# Editing a minibinder against UPF0260 protein amb0519

The target was UPF0260 protein amb0519.

Target sequence: MSASSSANTTKADSEAEGPPFWRTTPLSAMTREQWESLCDGCGRCCLHKLEDADTGEIHYTNVACRLLNLHTCGCKSYAKRWDSVPDCVELSPVVLAGIKWLPSTCAYRVLSEGKVLQWWHPLVSGDPESVHRAGISVRGKVIAESRADLLDYHVVTWPE

Starting binder: QPPPPRYLLITRRKDGRTEAVVADADSPEGKREVRRLRRRARRNGMTFRAYIVLGSIDEKYLLQ

Nothing here was measured; every structure and every effect on binding is a computed prediction.

## 1. R49F

Binding-wise, the R49F candidate was predicted to match the template, the best design so far, which at this stage was the starting binder. Arg49, on the binder's third strand, had formed a salt bridge with target Asp52, whereas phenylalanine found no lasting partner. The bridge seemed dispensable, and the edit was not kept.

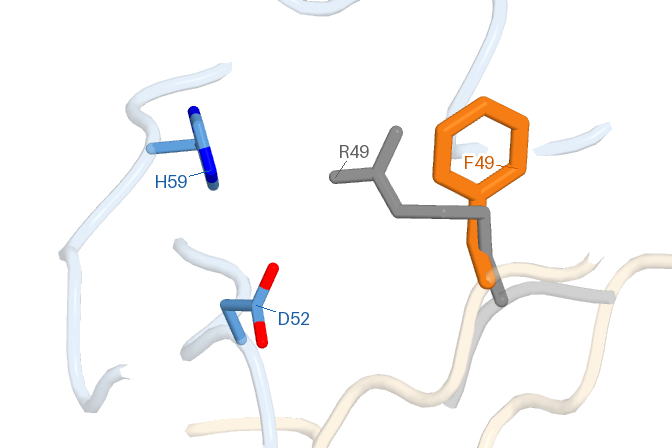
R49F beside target Asp52 and His59, with the old side chain gray, the new one orange and target residues blue. The close-ups each come from a single predicted structure, whose polar contacts are dashed; a bond that most other predictions lack is treated as absent in the text.

## 2. R12L, L54E and Y61F

With R12L, L54E and Y61F, predicted affinity was lower than the template's. Leucine at 12, on the first strand, gave up arginine's salt bridge to target Asp152 and its contact with Tyr153, although binder Arg13 took over the bridge. In the loop after the third strand, Glu54 lost leucine's backbone hydrogen bonding to target Lys49 and its side-chain packing, and only grazed Asp87, a like charge. Phe61 still lay against target Glu145 and Ser146 and added Ala148. I suspected position 54, but could not separate the edits, and none was kept.

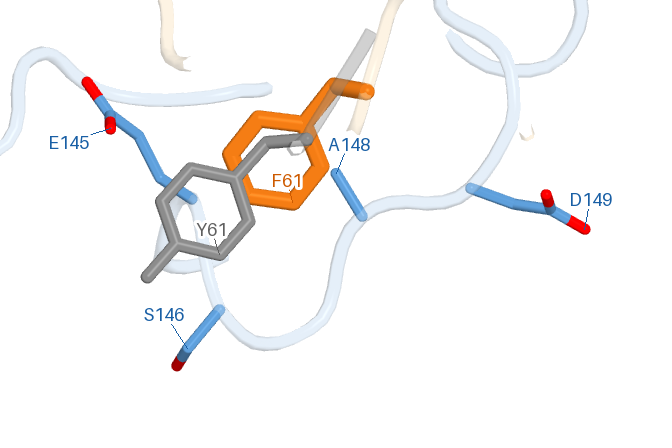
Y61F with target Glu145, Ser146, Ala148 and Asp149.

## 3. Y51F

For binding to the target, Y51F was computed to be about neutral. On the third strand, phenylalanine rested against target Leu50 and Asp152 just as tyrosine had, suggesting that the hydroxyl contributed little. The template stood.

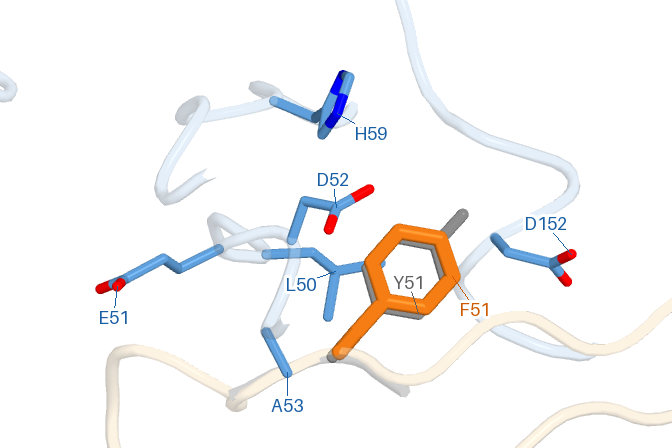
Y51F near target Leu50, Glu51, Asp52 and Asp152.

## 4. G55M

Introducing G55M left the modelled affinity essentially unchanged. Gly55, in the loop, had offered a backbone hydrogen bond to target Asp87. Methionine instead nestled against target Cys46, His48, Cys65 and Val85, while binder Ser56 lost its backbone bond to target Arg66. There was room for a side chain, but the new packing may only have repaid the lost hydrogen bonds. Glycine stayed.

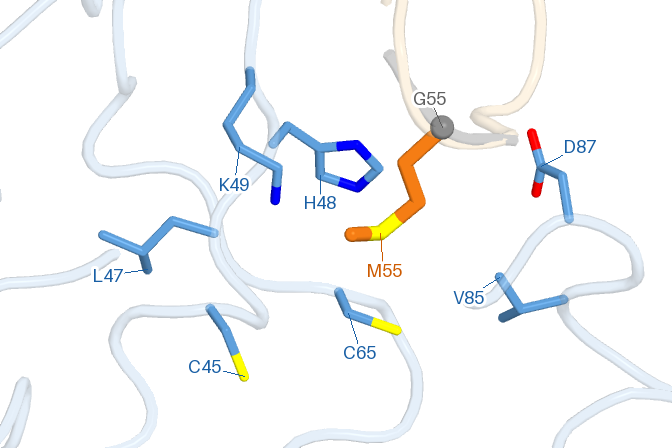
G55M among target His48, Cys65, Val85 and Asp87.

## 5. P3Y, R12N and Q64D

With P3Y, R12N and Q64D, the binder's predicted hold on the target loosened sharply. Tyr3 abandoned proline's packing against target Pro86 and Asp87, and Asn12 reached neither Asp152 nor Tyr153. At the C-terminus, Asp64 lost glutamine's hydrogen bond to the backbone of target Ser146 and brought negative charge to an already acidic region. Loosening both ends of the chain together may have been the cost. The candidate was dropped.

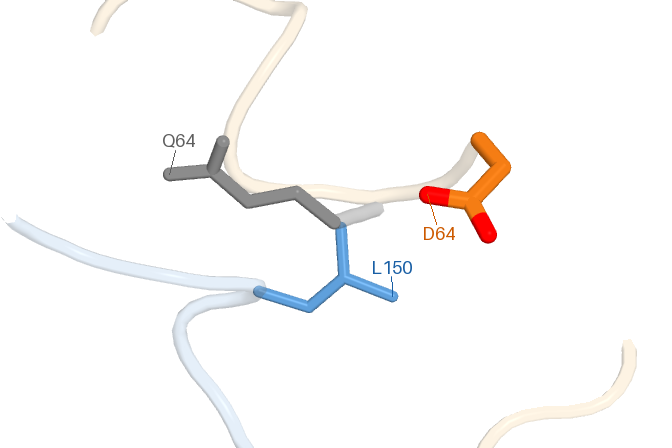
Q64D near target Leu150, with the old binder laid onto the new pose.

## 6. R12K, A20V and G55D

The affinity of the R12K, A20V and G55D candidate was estimated to be close to the template's. Lys12 did not keep the bridge to target Asp152, while Val20, on the second strand, made fuller contact with target Leu150 than alanine had. Asp55 traded glycine's bond to target Asp87 for contact with His48 and a salt bridge and hydrogen bond to Lys49, but its charge sat close to that of Asp87. Gains and losses may have cancelled, and losing the Arg12 bridge was evidently tolerable. The template was retained.

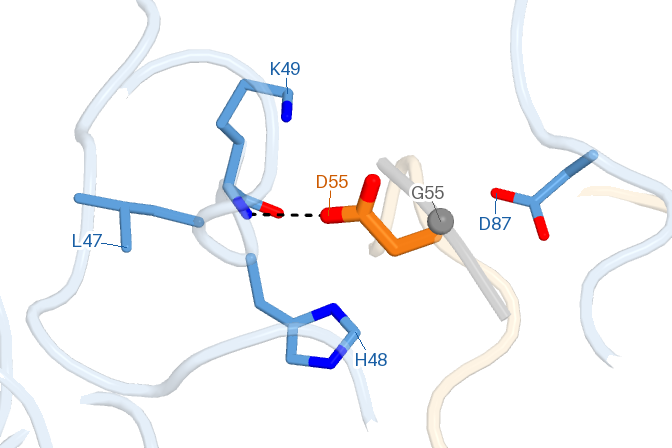
G55D with target Leu47, His48, Lys49 and Asp87.

## 7. T18V, Y51E and Y61D

In predicted binding, the T18V, Y51E and Y61D candidate was severely impaired. It could not be placed reliably on the target, so only the old contacts were informative. Thr18, on the second strand, had touched target Leu150 and hydrogen-bonded to Tyr153, a bond valine's side chain cannot make. The other edits replaced rings with carboxylates, beside target Asp152 at position 51 and Glu145 at position 61. Charge repulsion was a plausible cause, and nothing was carried forward.

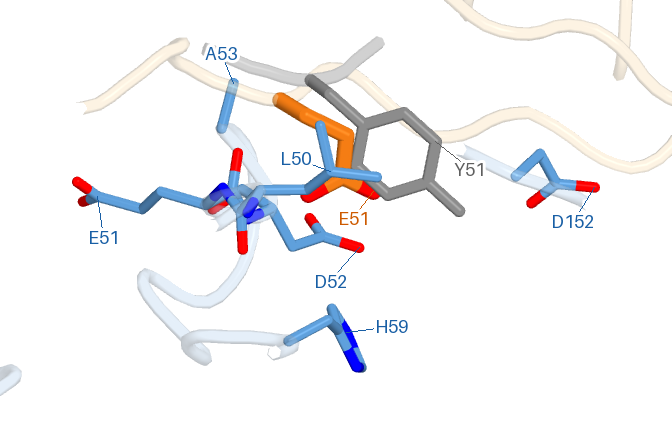
Y51E near target Leu50, Glu51, Asp52 and Asp152.

## 8. I10R

The I10R candidate appeared, in the prediction, to have higher affinity than the template. On the first strand, Ile10 had leaned on target Leu150 and Asp152; arginine formed a salt bridge with Asp152, taking that role from binder Arg12. Binder Tyr7, Leu8 and Val53 also gained contact with target Ala53, Asp152 and Leu50, respectively, though Gly55 lost its bond to Asp87. A positive side chain probably suited this spot beside a carboxylate better than a hydrocarbon did. This became the template.

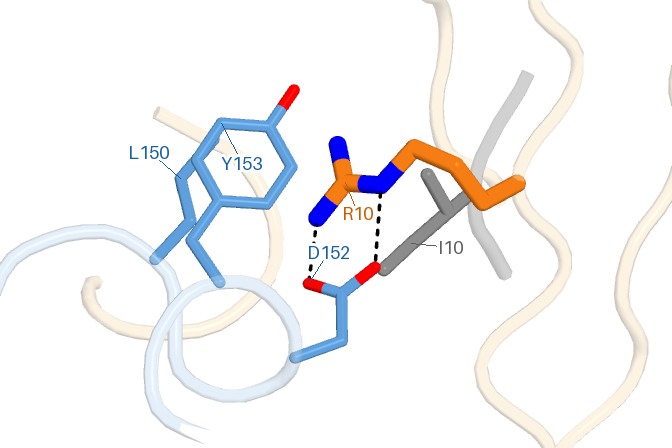
I10R with target Leu150, Asp152 and Tyr153.

## 9. Y51R

Y51R had no clear effect on computed binding. Arginine kept tyrosine's contact with target Leu50 and lay along Glu51 instead of Asp152, while binder Arg49 picked up a bridge to Asp152. Its long aliphatic stem could apparently stand in for the ring, but the extra charge brought no net benefit. Tyr51 remained.

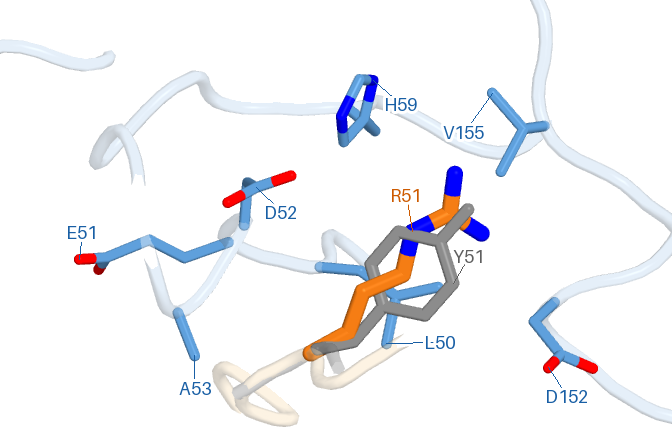
Y51R near target Leu50, Glu51, Asp52 and Asp152.

## 10. A50L, L54Q and Y61L

Introducing A50L, L54Q and Y61L increased the predicted affinity. Binder Leu50 preserved alanine's backbone pairing with target Ala53 and added packing against it. Gln54 left leucine's partners, target Lys49, Glu51 and Trp101, and hydrogen-bonded to the side chain and backbone of Asp87, which binder Gly55 also regained. A neutral amide can donate to that carboxylate, as the glutamate tried earlier ordinarily could not.

Leu61 kept tyrosine's packing on target Glu145 and backbone pairing with Leu151, but lost the hydrogen bond to the Glu145 backbone and the contact with Ala148. No edit could be credited alone, and all three entered the template.

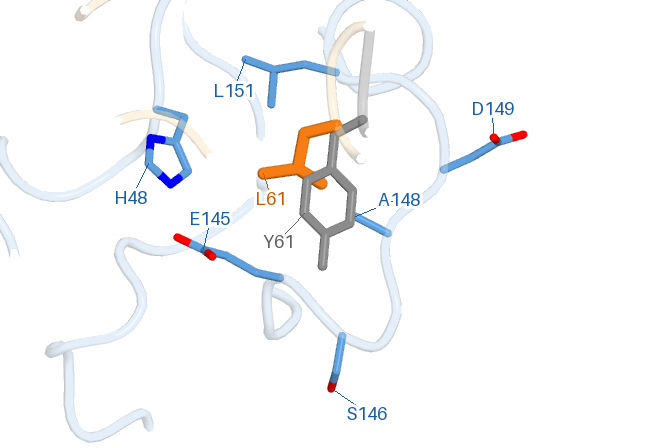
Y61L with target His48, Glu145, Ala148 and Leu151.

## 11. R38F, K60L and L61M

With R38F, K60L and L61M, the modelled hold on the target weakened greatly, and no trustworthy pose emerged. Arg38, on the binder's helix, had formed a salt bridge with target Asp54, which phenylalanine cannot do. Lys60 had only brushed the target near Glu145, and Leu61 had packed against that residue. Removing positive charge opposite an acidic surface might explain the result, though methionine's share was unknown. The edits were discarded.

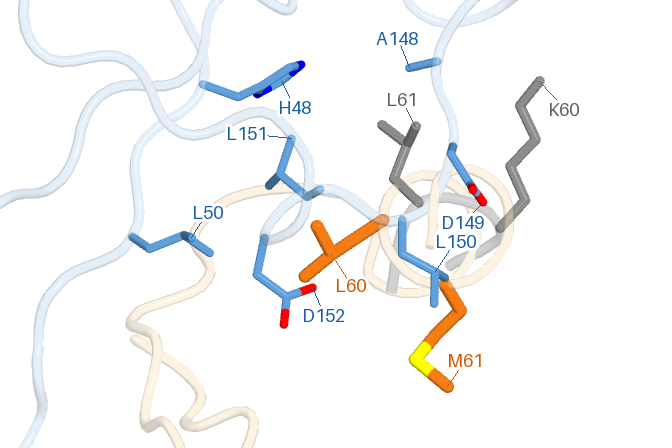
L61M and K60L near target Asp149, Leu150 and Leu151, with the variant laid onto the earlier design's pose.

## 12. L8F, Y51P and D58W

The affinity of the L8F, Y51P and D58W candidate was estimated to be far below the template's, and its placement was uncertain. Leu8 had been at the fringe of target Leu50 and Asp152, and Asp58 had sat near the like charge of target Glu145. Tyr51 had covered target Leu50, Glu51 and Asp152. Proline was my main suspect, since it could distort the strand that paired with the target, but the bulky new rings might also have interfered. The template stood.

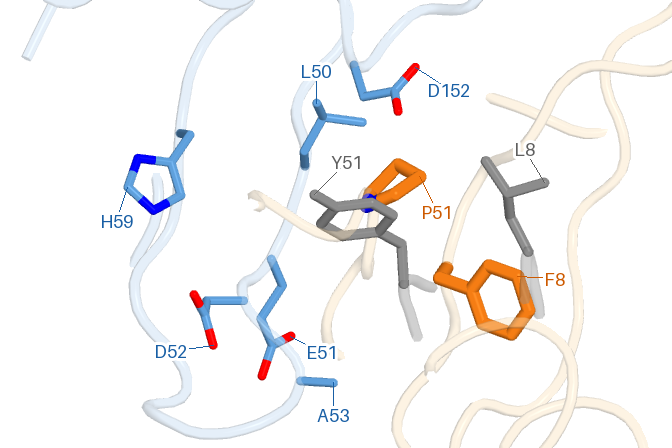
Y51P and L8F near target Leu50, Glu51, Ala53 and Asp152.

## 13. I52K, V53F and Q54K

As for binding, the I52K, V53F and Q54K candidate was predicted to be impaired. Lys52 kept the backbone pairing with target Glu51 but lost isoleucine's packing on Ala53. Phe53 engaged target Leu50 more fully than valine had. Lys54 still bonded to the backbone of target Asp87, but lost glutamine's bond to its side chain. Neither lysine formed a salt bridge, so charge seemed a poor substitute for fit. None of the edits was kept.

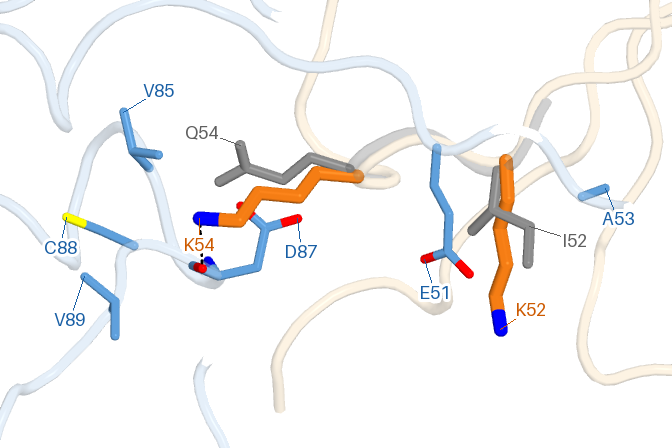
I52K and Q54K with target Glu51, Ala53, Val85 and Asp87.

## 14. I57S, K60M and L61A

With I57S, K60M and L61A, predicted affinity was much lower than the template's, and the binder had no dependable pose. In the C-terminal loop, Ile57 had rested on target His48 and Leu61 on Glu145, while Lys60 had been peripheral. Serine and alanine probably offered too little surface to seat the loop, and methionine removed a positive charge. The candidate was set aside.

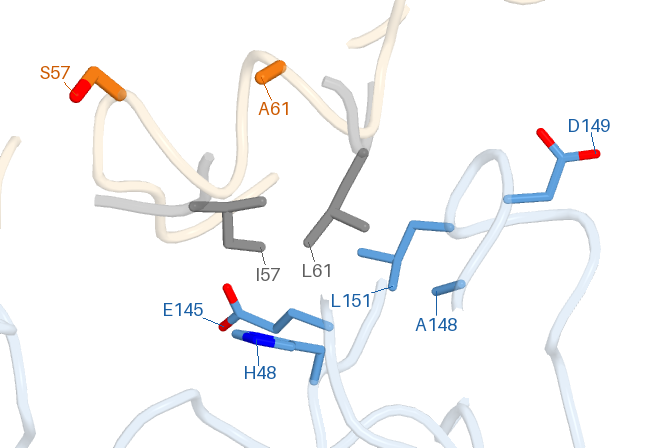
L61A and I57S near target His48, Glu145 and Leu151, with the variant laid onto the earlier design's pose.

## 15. L8V, L61K and L63Y

Together, L8V, L61K and L63Y were computed to be strongly unfavorable for binding. Val8 lost leucine's marginal contacts, and Tyr63 merely skimmed target Leu150, as leucine had. Lys61 kept the pairing with target Leu151 and exchanged packing on Glu145 for contact with Ala148 and hydrogen bonds to the backbone of Glu145, Ser146 and Ala148. Binder Leu62 came off target Leu151, but the contacts did not readily explain so large a loss. The template was retained.

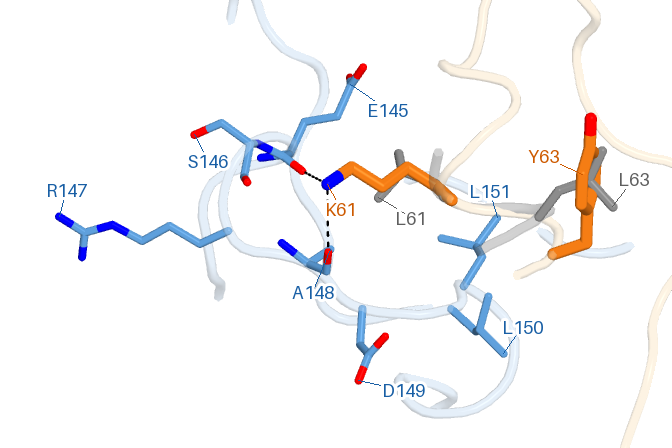
L61K and L63Y with target Glu145, Ser146, Ala148, Leu150 and Leu151.

## 16. R17K, Y51F and K60N

Introducing R17K, Y51F and K60N left the predicted affinity about where it was. Position 17, on the second strand, stayed clear of the target, and Asn60 was peripheral like the lysine before it, suggesting that this charge was not essential. Phe51 again lay on target Leu50 and Asp152, though it lost Glu51, and binder Ile57 slipped off target His48. The edits were not adopted.

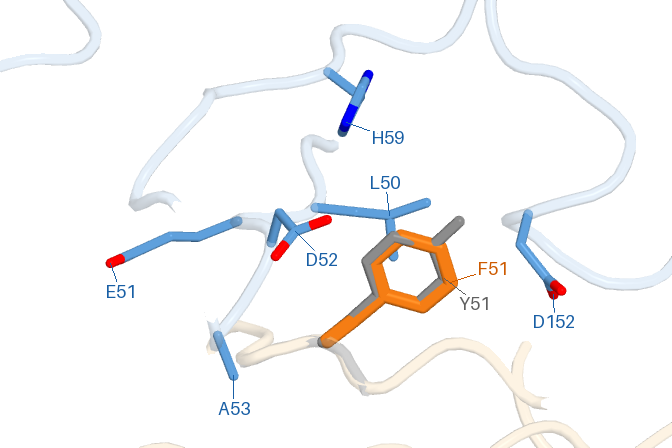
Y51F near target Leu50, Glu51, Asp52 and Asp152.

## What the predictions favored

The best design was candidate 10, carrying I10R, A50L, L54Q and Y61L. It was predicted to bind better than the starting binder, with a confidently modelled interface.

Final binder: QPPPPRYLLRTRRKDGRTEAVVADADSPEGKREVRRLRRRARRNGMTFRLYIVQGSIDEKLLLQ

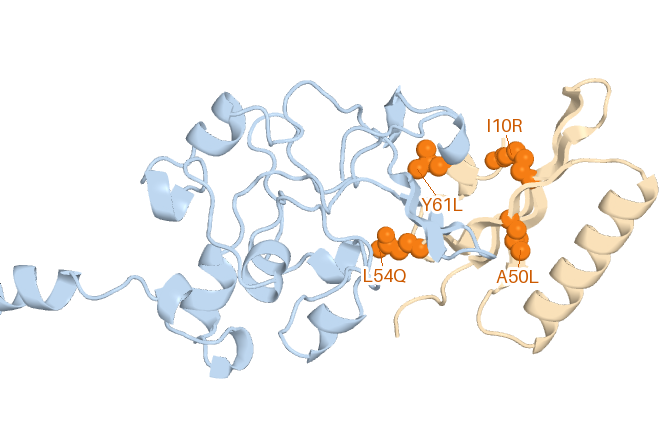
The final complex, with the target pale blue, the binder pale orange and side chains that differ from the start as orange spheres.

The predictions favored a binder strand pairing, through positions 50 and 52, with the backbone of target Ala53 and Glu51. The best design had aliphatic side chains at both, while position 51 accepted tyrosine, phenylalanine or arginine over target Leu50. Arginine at 10, facing target Asp152, was the only improvement traced to a single edit.

The remaining preferences were inferred from grouped edits and the final pose. Glutamine at 54 suited target Asp87, supported by binder Pro2, Pro3, Gly55 and Ser56, and Arg38 complemented target Asp54. Nonpolar side chains at 57, 61 and 62 seated the tail against target His48, Glu145 and Leu151.

The predictions argued against proline in the pairing strand, acidic residues at 51, 54, 61 or 64, and shrinking the tail's nonpolar side chains. Nor did they reward positive charge indiscriminately: lysines at 52, 54 and 61 appeared only in candidates predicted to bind more weakly.